# A minibinder for ribosomal protein eL18

The target was eL18, a protein of the large ribosomal subunit from Candidatus Lokiarchaeota. Its site was a helical surface with flanking loops, rich in arginine and lysine and interspersed with nonpolar side chains.

Target sequence: MTHPTGPSNVYIRKLARTLWKTKRPIWRDVSKRLMAPQKNRVEVNLAKLERLTQQGETIVVPGKILANGTLEKSLTIACKAISKSAREKIAASKSKLITIEELLEKNPTGTGVRIII

Starting minibinder, 85 residues: HEIDLSKENFSPEEQRELNARFLLYILEVSQELLKMARPAMRRILRRLMRRVRRLYRSGRATEEDVDRMMDELFDLADEVLEAQQ

Co-folded model of the target and the binder:
């Protein structure tokens, strides 16, 4: 099964539609990336998150977070998917991992949220 | 020119650029769906793609135009992808 996190997953399509219906460009871009073809799907290592972010930021990765590197910053992180090792590293860090649905609920307008890809 | 997607307000020029980007996205997803669709559904997808290309080339697609095309795409995606199960 190559698509528990891809568009063939009805849950992903429902999330993508929900994000689209917000009419907010940031959530529409997340929706777009959740529906992306396999070859264009996002994978981001912790090292990239550490390099590209500022302390205290809220970010969304519309793809999979991978475990390479370390994360010293205090971030709020939402993602589509995450490796077991990356989840464990974030749990031991100053950062908080939440779902994209939880972030959408807390910040429906998406103001101040950054997409990391 | 990079657009900050998280800001509260967008200029008309920025909104026009975003609409164009989303029309191209609809075409990309439609092309992937074509690979999996049965003949009847392929005809419907091609009709959607033609309308989307026309809107894109016009340079004048509104947010309402994009919303309509995307709603159709989501419905078609559900039908095509559920038929694969």
């Amino acid at each position: 099964m190559t698509h528990p996190t891809g568009p063939s997953n009805v849950y992903i399509r429902k999330l993508a539609r929900t994000l689209w219906k917000t009419k907010r460009p940031i959530w529409r871009d997340v929706s777009k990336r959740l529906m992306a073809p396999q070859k264009n799907r996002v994978e981001v290592n912790l090292a990239k998150l550490e390099r590209l972010t500022q302390q205290g930021e809220t970010i969304v990765v519309p793809g999979k977070i991978l475990a390479n590197g370390t994360l010293e910053k205090s971030l709020t992180i939402a993602c589509k998917a995450i490796s077991k090792s990356a989840r464990e590293k974030i749990a031991a860090s100053k950062s908080k991992l939440i779902t994209i649905e939880e972030l959408l609920e807390k910040n429906p307008t998406g103001t101040g949220v950054r997409i990391i890809i | 020119h990079e657009i900050d997607l998280s800001k509260e307000n967008f200029s008309p020029e920025e909104q026009r650029e975003l609409n164009a980007r989303f029309l191209l996205y609809i075409l990309e997803v439609s092309q992937e769906l074509l690979k999996m669709a049965r003949p009847a559904m392929r005809r419907i997808l091609r009709r959607l793609m033609r309308r989307v290309r026309r809107l894109y080339r016009s340079g004048r697609a509104t947010e309402e135009d994009v919303d309509r095309m995307m709603d159709e795409l989501f419905d078609l995606a559900d039908e095509v992808l559920e038929a694969q199960q």

The binder met this surface with its N-terminal loop and its first and third helices. Each step mutated the current lead, initially the starting design, and was compared with it. All structures and outcomes were computed from predicted interfaces, not measured.

## Step 1: Leu5

With glutamate in place of Leu5, in the binder's N-terminal loop, the design ranked about the same. Leucine had rested against target Pro25, Ile26 and Asp29, with a backbone hydrogen bond to Ile26. Glutamate formed a salt bridge with target Lys32 but sat near the like-charged Asp29, and the loop lost its hydrogen bonds to target Arg24 and Ile26. The new bridge may have offset the losses. Leucine stayed.

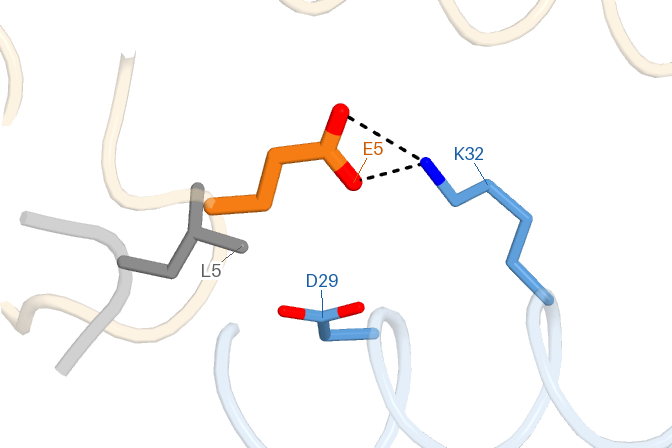
Glutamate in place of Leu5 near target Asp29 and Lys32, with the old binder laid onto the new pose, the old side chain gray, the new one orange and target residues blue. Throughout, dashed lines are the polar contacts of just the one model drawn; the description keeps to bonds found in a majority of the models.

## Step 2: Asp67 and Leu81

Asparagine in place of Asp67 and aspartate in place of Leu81, both in the third helix, ranked worse. Position 67 traded salt bridges with target Lys23 and Arg28 for a hydrogen bond to Arg28. Position 81 paired with target Arg13 but left Pro7 and Ser8. Either the lost charge or the lost nonpolar contact could have been responsible.

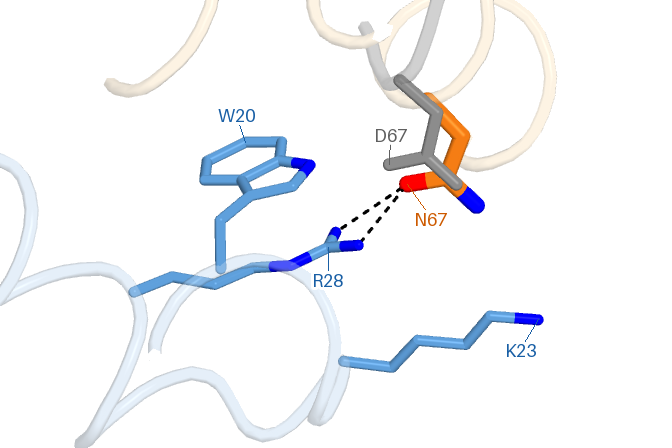
Asparagine in place of Asp67, with target Trp20, Lys23 and Arg28.

## Step 3: Phe74

Leucine in place of Phe74 was predicted to bind worse. From the middle of the binder's third helix, the phenyl ring had touched target Ala16, Arg17, Trp20 and Met35, whereas leucine reached only Arg17. Being hydrophobic was apparently not enough without the ring's breadth.

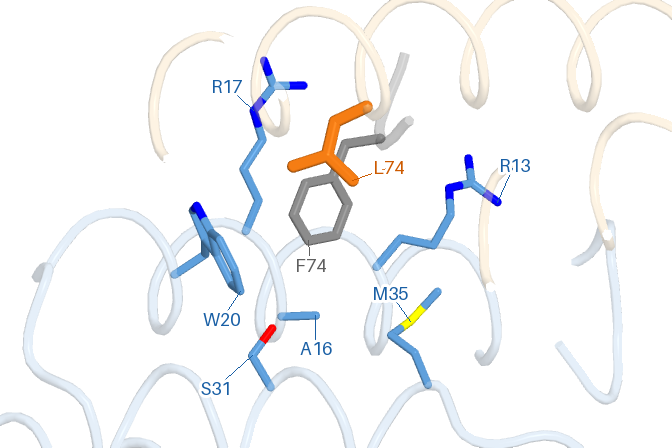
Leucine in place of Phe74, with target Ala16, Arg17, Trp20 and Met35.

## Step 4: Phe10

Leucine in place of Phe10 left the ranking essentially unchanged. Both side chains lay against target Pro25, suggesting that this binder loop position did not need an aromatic ring. The mutation was not kept.

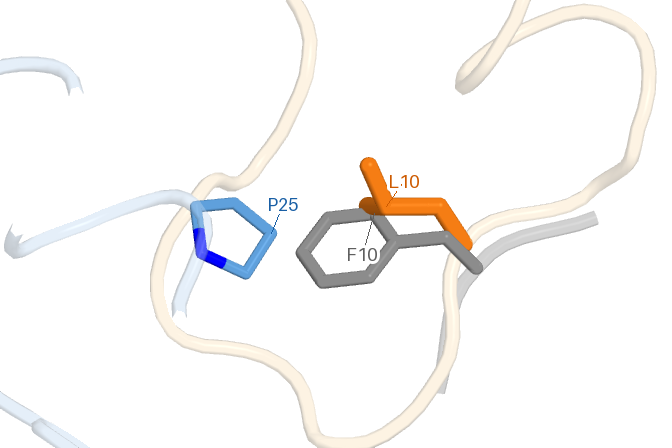
Leucine in place of Phe10, beside target Pro25.

## Step 5: Glu32 and Leu81

Methionine in place of Glu32 and glutamate in place of Leu81 made binding less likely, by the model. Methionine preserved the first helix's contact with target Pro37. Glutamate, like aspartate before it, bridged to target Arg13 while giving up Pro7 and Ser8. An acid may suit position 81 poorly, although neither step tested one alone.

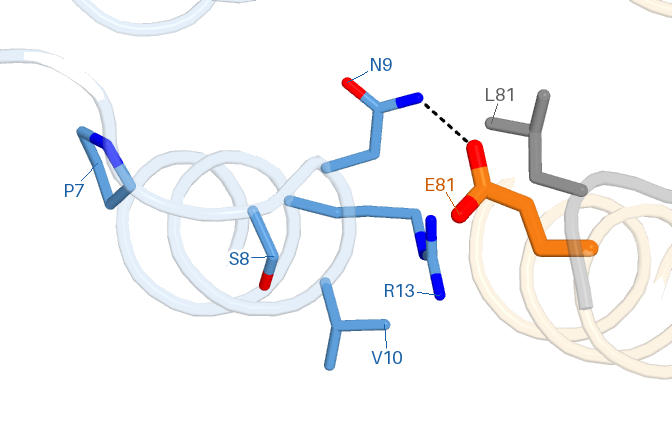
Glutamate in place of Leu81, with target Pro7, Ser8 and Arg13.

## Step 6: Phe74

The design ranked worse with glutamine in place of Phe74. The amide hydrogen-bonded to target Arg17, but the ring's contacts with Ala16, Trp20 and Met35 disappeared. A polar bond seemed a poor exchange for covering that nonpolar patch.

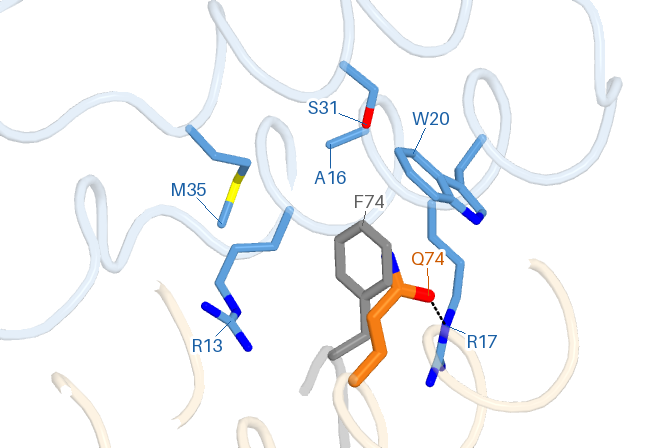
Glutamine in place of Phe74, with target Ala16, Arg17, Trp20 and Met35.

## Step 7: Asp78

Glutamate in place of Asp78, in the third helix, was predicted to bind worse. Aspartate had bridged target Arg13 and Arg17 together. Glutamate held only Arg13, while binder Asp71 picked up Arg17. Since the charge was unchanged, the shorter side chain probably fitted better between the arginines.

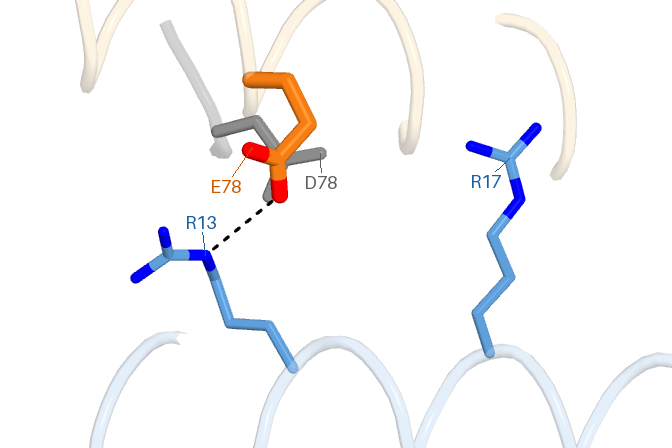
Glutamate in place of Asp78, with target Arg13 and Arg17.

## Step 8: Phe74

Isoleucine in place of Phe74 ranked far worse. Of the ring's target partners, only Arg17 remained. Branching close to the backbone may have fitted this helical position badly, but the contacts did not clearly explain why the drop exceeded leucine's.

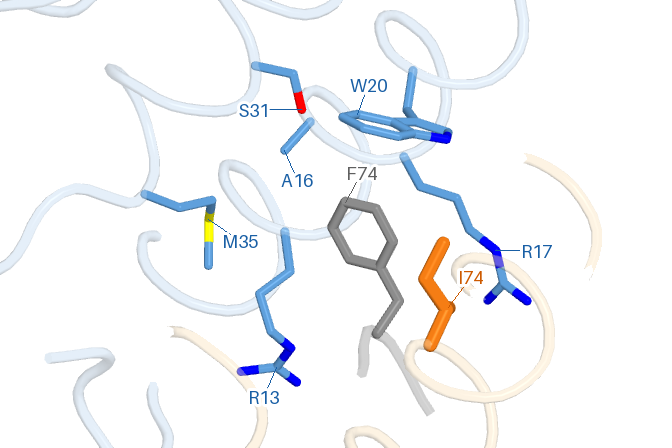
Isoleucine in place of Phe74, with target Ala16, Arg17, Trp20 and Met35.

## Step 9: Asp75

Tryptophan in place of Asp75 made no appreciable difference to the ranking. A salt bridge from the third helix to target Arg17 gave way to a glancing contact. That bridge appeared dispensable, perhaps because binder Asp78 still engaged the same arginine. The current lead kept its aspartate.

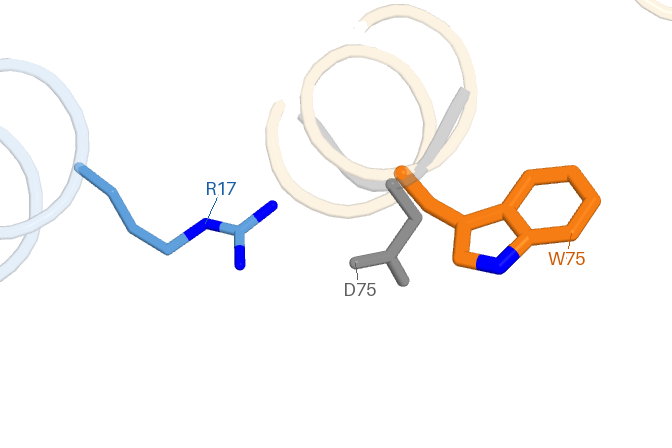
Tryptophan in place of Asp75, beside target Arg17.

## Step 10: Leu5 and Phe74

With valine in place of Leu5 and aspartate in place of Phe74, the design was far less likely to bind, by the model. Valine retained target Pro25 and Ile26, losing Asp29. Aspartate formed a salt bridge with target Arg17 but abandoned Ala16, Trp20 and Met35. Earlier steps made the missing ring the likelier cause, though valine's share was not isolated.

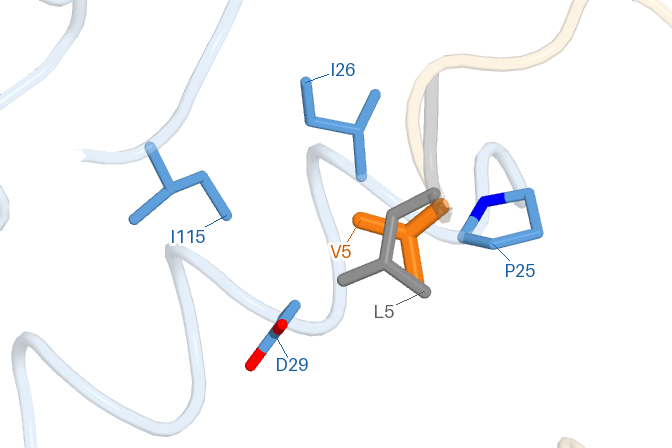
Valine in place of Leu5, with target Pro25, Ile26 and Asp29.

## Step 11: Glu63 and Phe74

Leucine in place of both Glu63 and Phe74 ranked worse. Position 63, early in the third helix, lost its salt bridge to target Arg28, and position 74 again reached only target Arg17. The outcome resembled that of leucine at 74 alone, leaving no clear effect to assign to position 63.

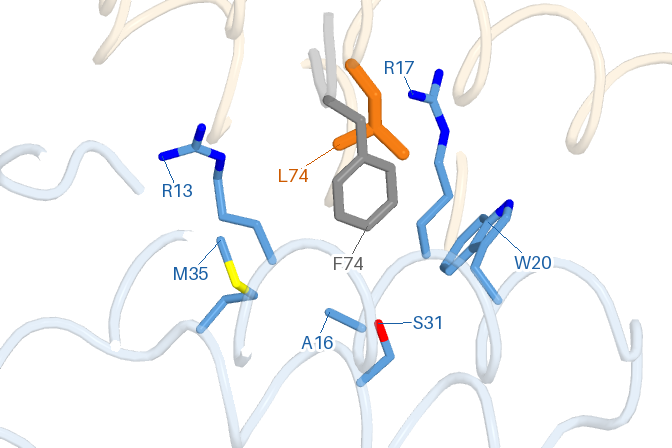
Leucine in place of Phe74, with target Ala16, Arg17, Trp20 and Met35.

## Step 12: Ser6 and Phe22

Predicted binding worsened with glycine in place of Ser6 and leucine in place of Phe22. In the loop, serine's packing against target Thr111 and Gly112 became a backbone hydrogen bond to Gly112. In the first helix, leucine still touched target Trp20 and Arg28, although binder Glu63 lost its bridge to that arginine. A more flexible loop or a smaller side chain could each have contributed.

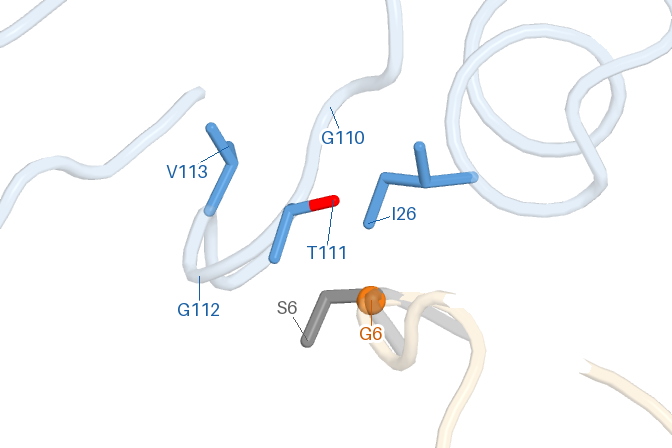
Glycine in place of Ser6, with target Thr111 and Gly112.

## Step 13: Ala77 and Asp78

Aspartate in place of Ala77, together with tyrosine in place of Asp78, ranked worse. The new aspartate bridged to target Arg13, which alanine had only grazed. Tyrosine found no stable partner, forfeiting position 78's bridges to target Arg13 and Arg17, and binder Leu81 slipped off target Pro7 and Ser8. An acid at 77 apparently could not make up for these losses.

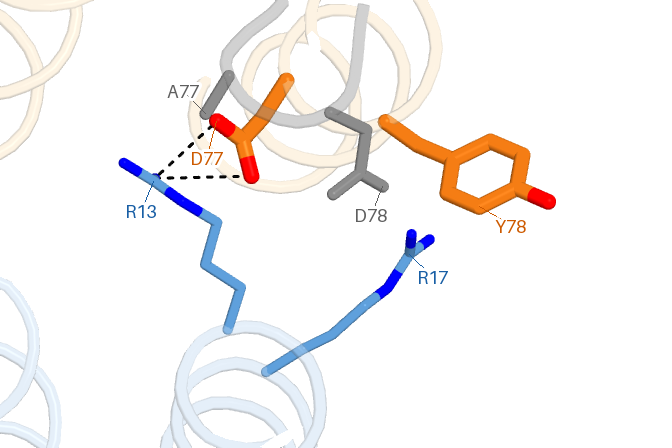
Tyrosine in place of Asp78 and aspartate in place of Ala77, with target Arg13 and Arg17.

## Step 14: Leu81

Tyrosine in place of Leu81 was predicted to bind better, and this design became the current lead. Near the end of the third helix, tyrosine met the same target residues as leucine: Pro7, Ser8 and Arg13. With no new partner to explain it, the gain may have come from a broad ring lying more fully against the proline and arginine.

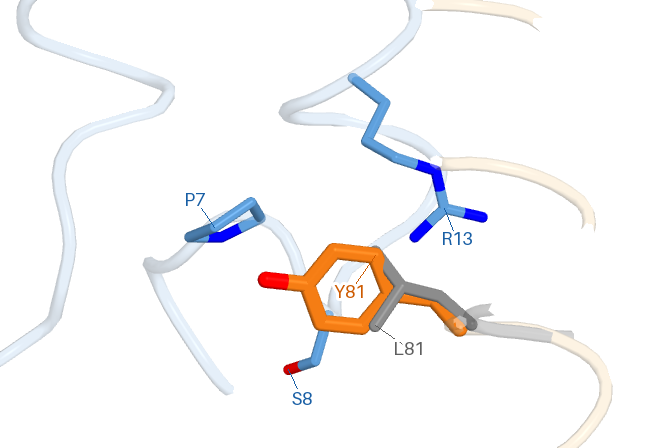
Tyrosine in place of Leu81, with target Pro7, Ser8 and Arg13.

## Step 15: Phe22 and Asp75

Leucine in place of both Phe22 and Asp75 ranked worse than the current lead, which now carried Tyr81. Position 22 kept target Trp20 but lost Arg28, as did binder Glu63. Position 75 left the interface, and binder Asp78 also let go of target Arg17. Unlike in step 9, neither position now paired with that arginine, which may have mattered, as may the missing ring at 22.

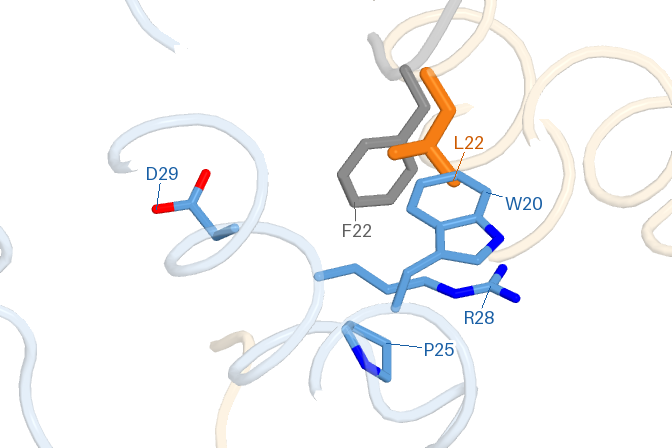
Leucine in place of Phe22, with target Trp20, Pro25, Arg28 and Asp29.

## Step 16: Val29 and Glu32

Isoleucine in place of Val29 and aspartate in place of Glu32 made binding more likely, by the model, and both first-helix mutations were kept. Valine had only brushed target Met35, whereas isoleucine settled against Met35 and Lys32. Aspartate maintained the contact with target Pro37. Nearby, binder Phe22 gained target Pro25, and binder Tyr25 gained target Trp20 and a hydrogen bond to Asp29. The helix seemed to sit more snugly, though neither mutation could be credited alone.

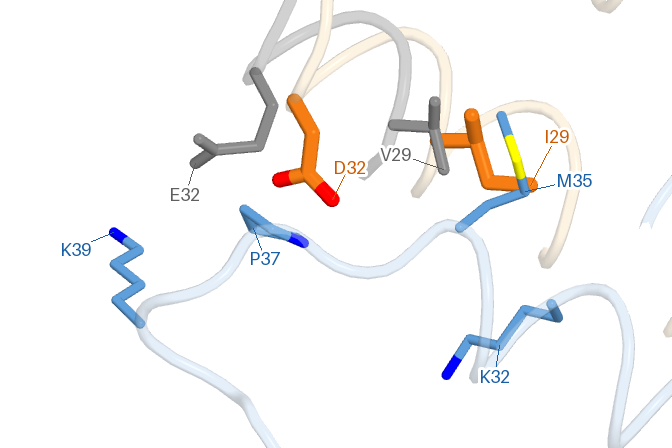
Isoleucine in place of Val29 and aspartate in place of Glu32, with target Lys32, Met35, Pro37 and Lys39.

## The resulting design

The best design came from step 16 and carried Ile29, Asp32 and Tyr81. It ranked far better than the start, and its interface was predicted with confidence.

Final sequence: HEIDLSKENFSPEEQRELNARFLLYILEISQDLLKMARPAMRRILRRLMRRVRRLYRSGRATEEDVDRMMDELFDLADEVYEAQQ

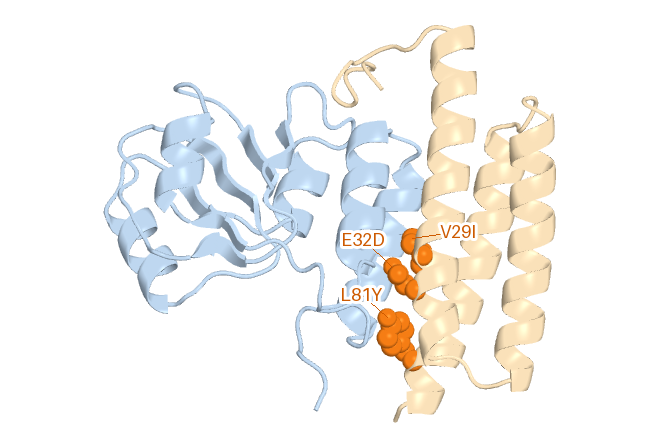
The whole final complex, with the target pale blue, the binder pale orange and the side chains that differ from the start as orange spheres.

## What eL18 wanted from a binder

The predictions favored broad rings on the target's nonpolar patches, with well-placed acids beside them. The clearest case was binder Phe74, spanning target Ala16, Arg17, Trp20 and Met35, where every replacement ranked worse or far worse. Tyrosine was preferred to leucine at binder position 81, and aspartate to glutamate at 78, between target Arg13 and Arg17.

On the weaker evidence of paired mutations, the predictions also favored binder Ile29 with Asp32, a ring at 22 against target Trp20 and Arg28, and an acid at 67 facing target Lys23 and Arg28. Binder positions 5, 10 and 75 each tolerated the substitution tried alone there.

The changes to avoid, by the model, were removing the ring at 74, lengthening or moving the acid at 78, and probably putting an acid at 81. Basic as this surface was, no design that traded a nonpolar contact for a salt bridge ranked better.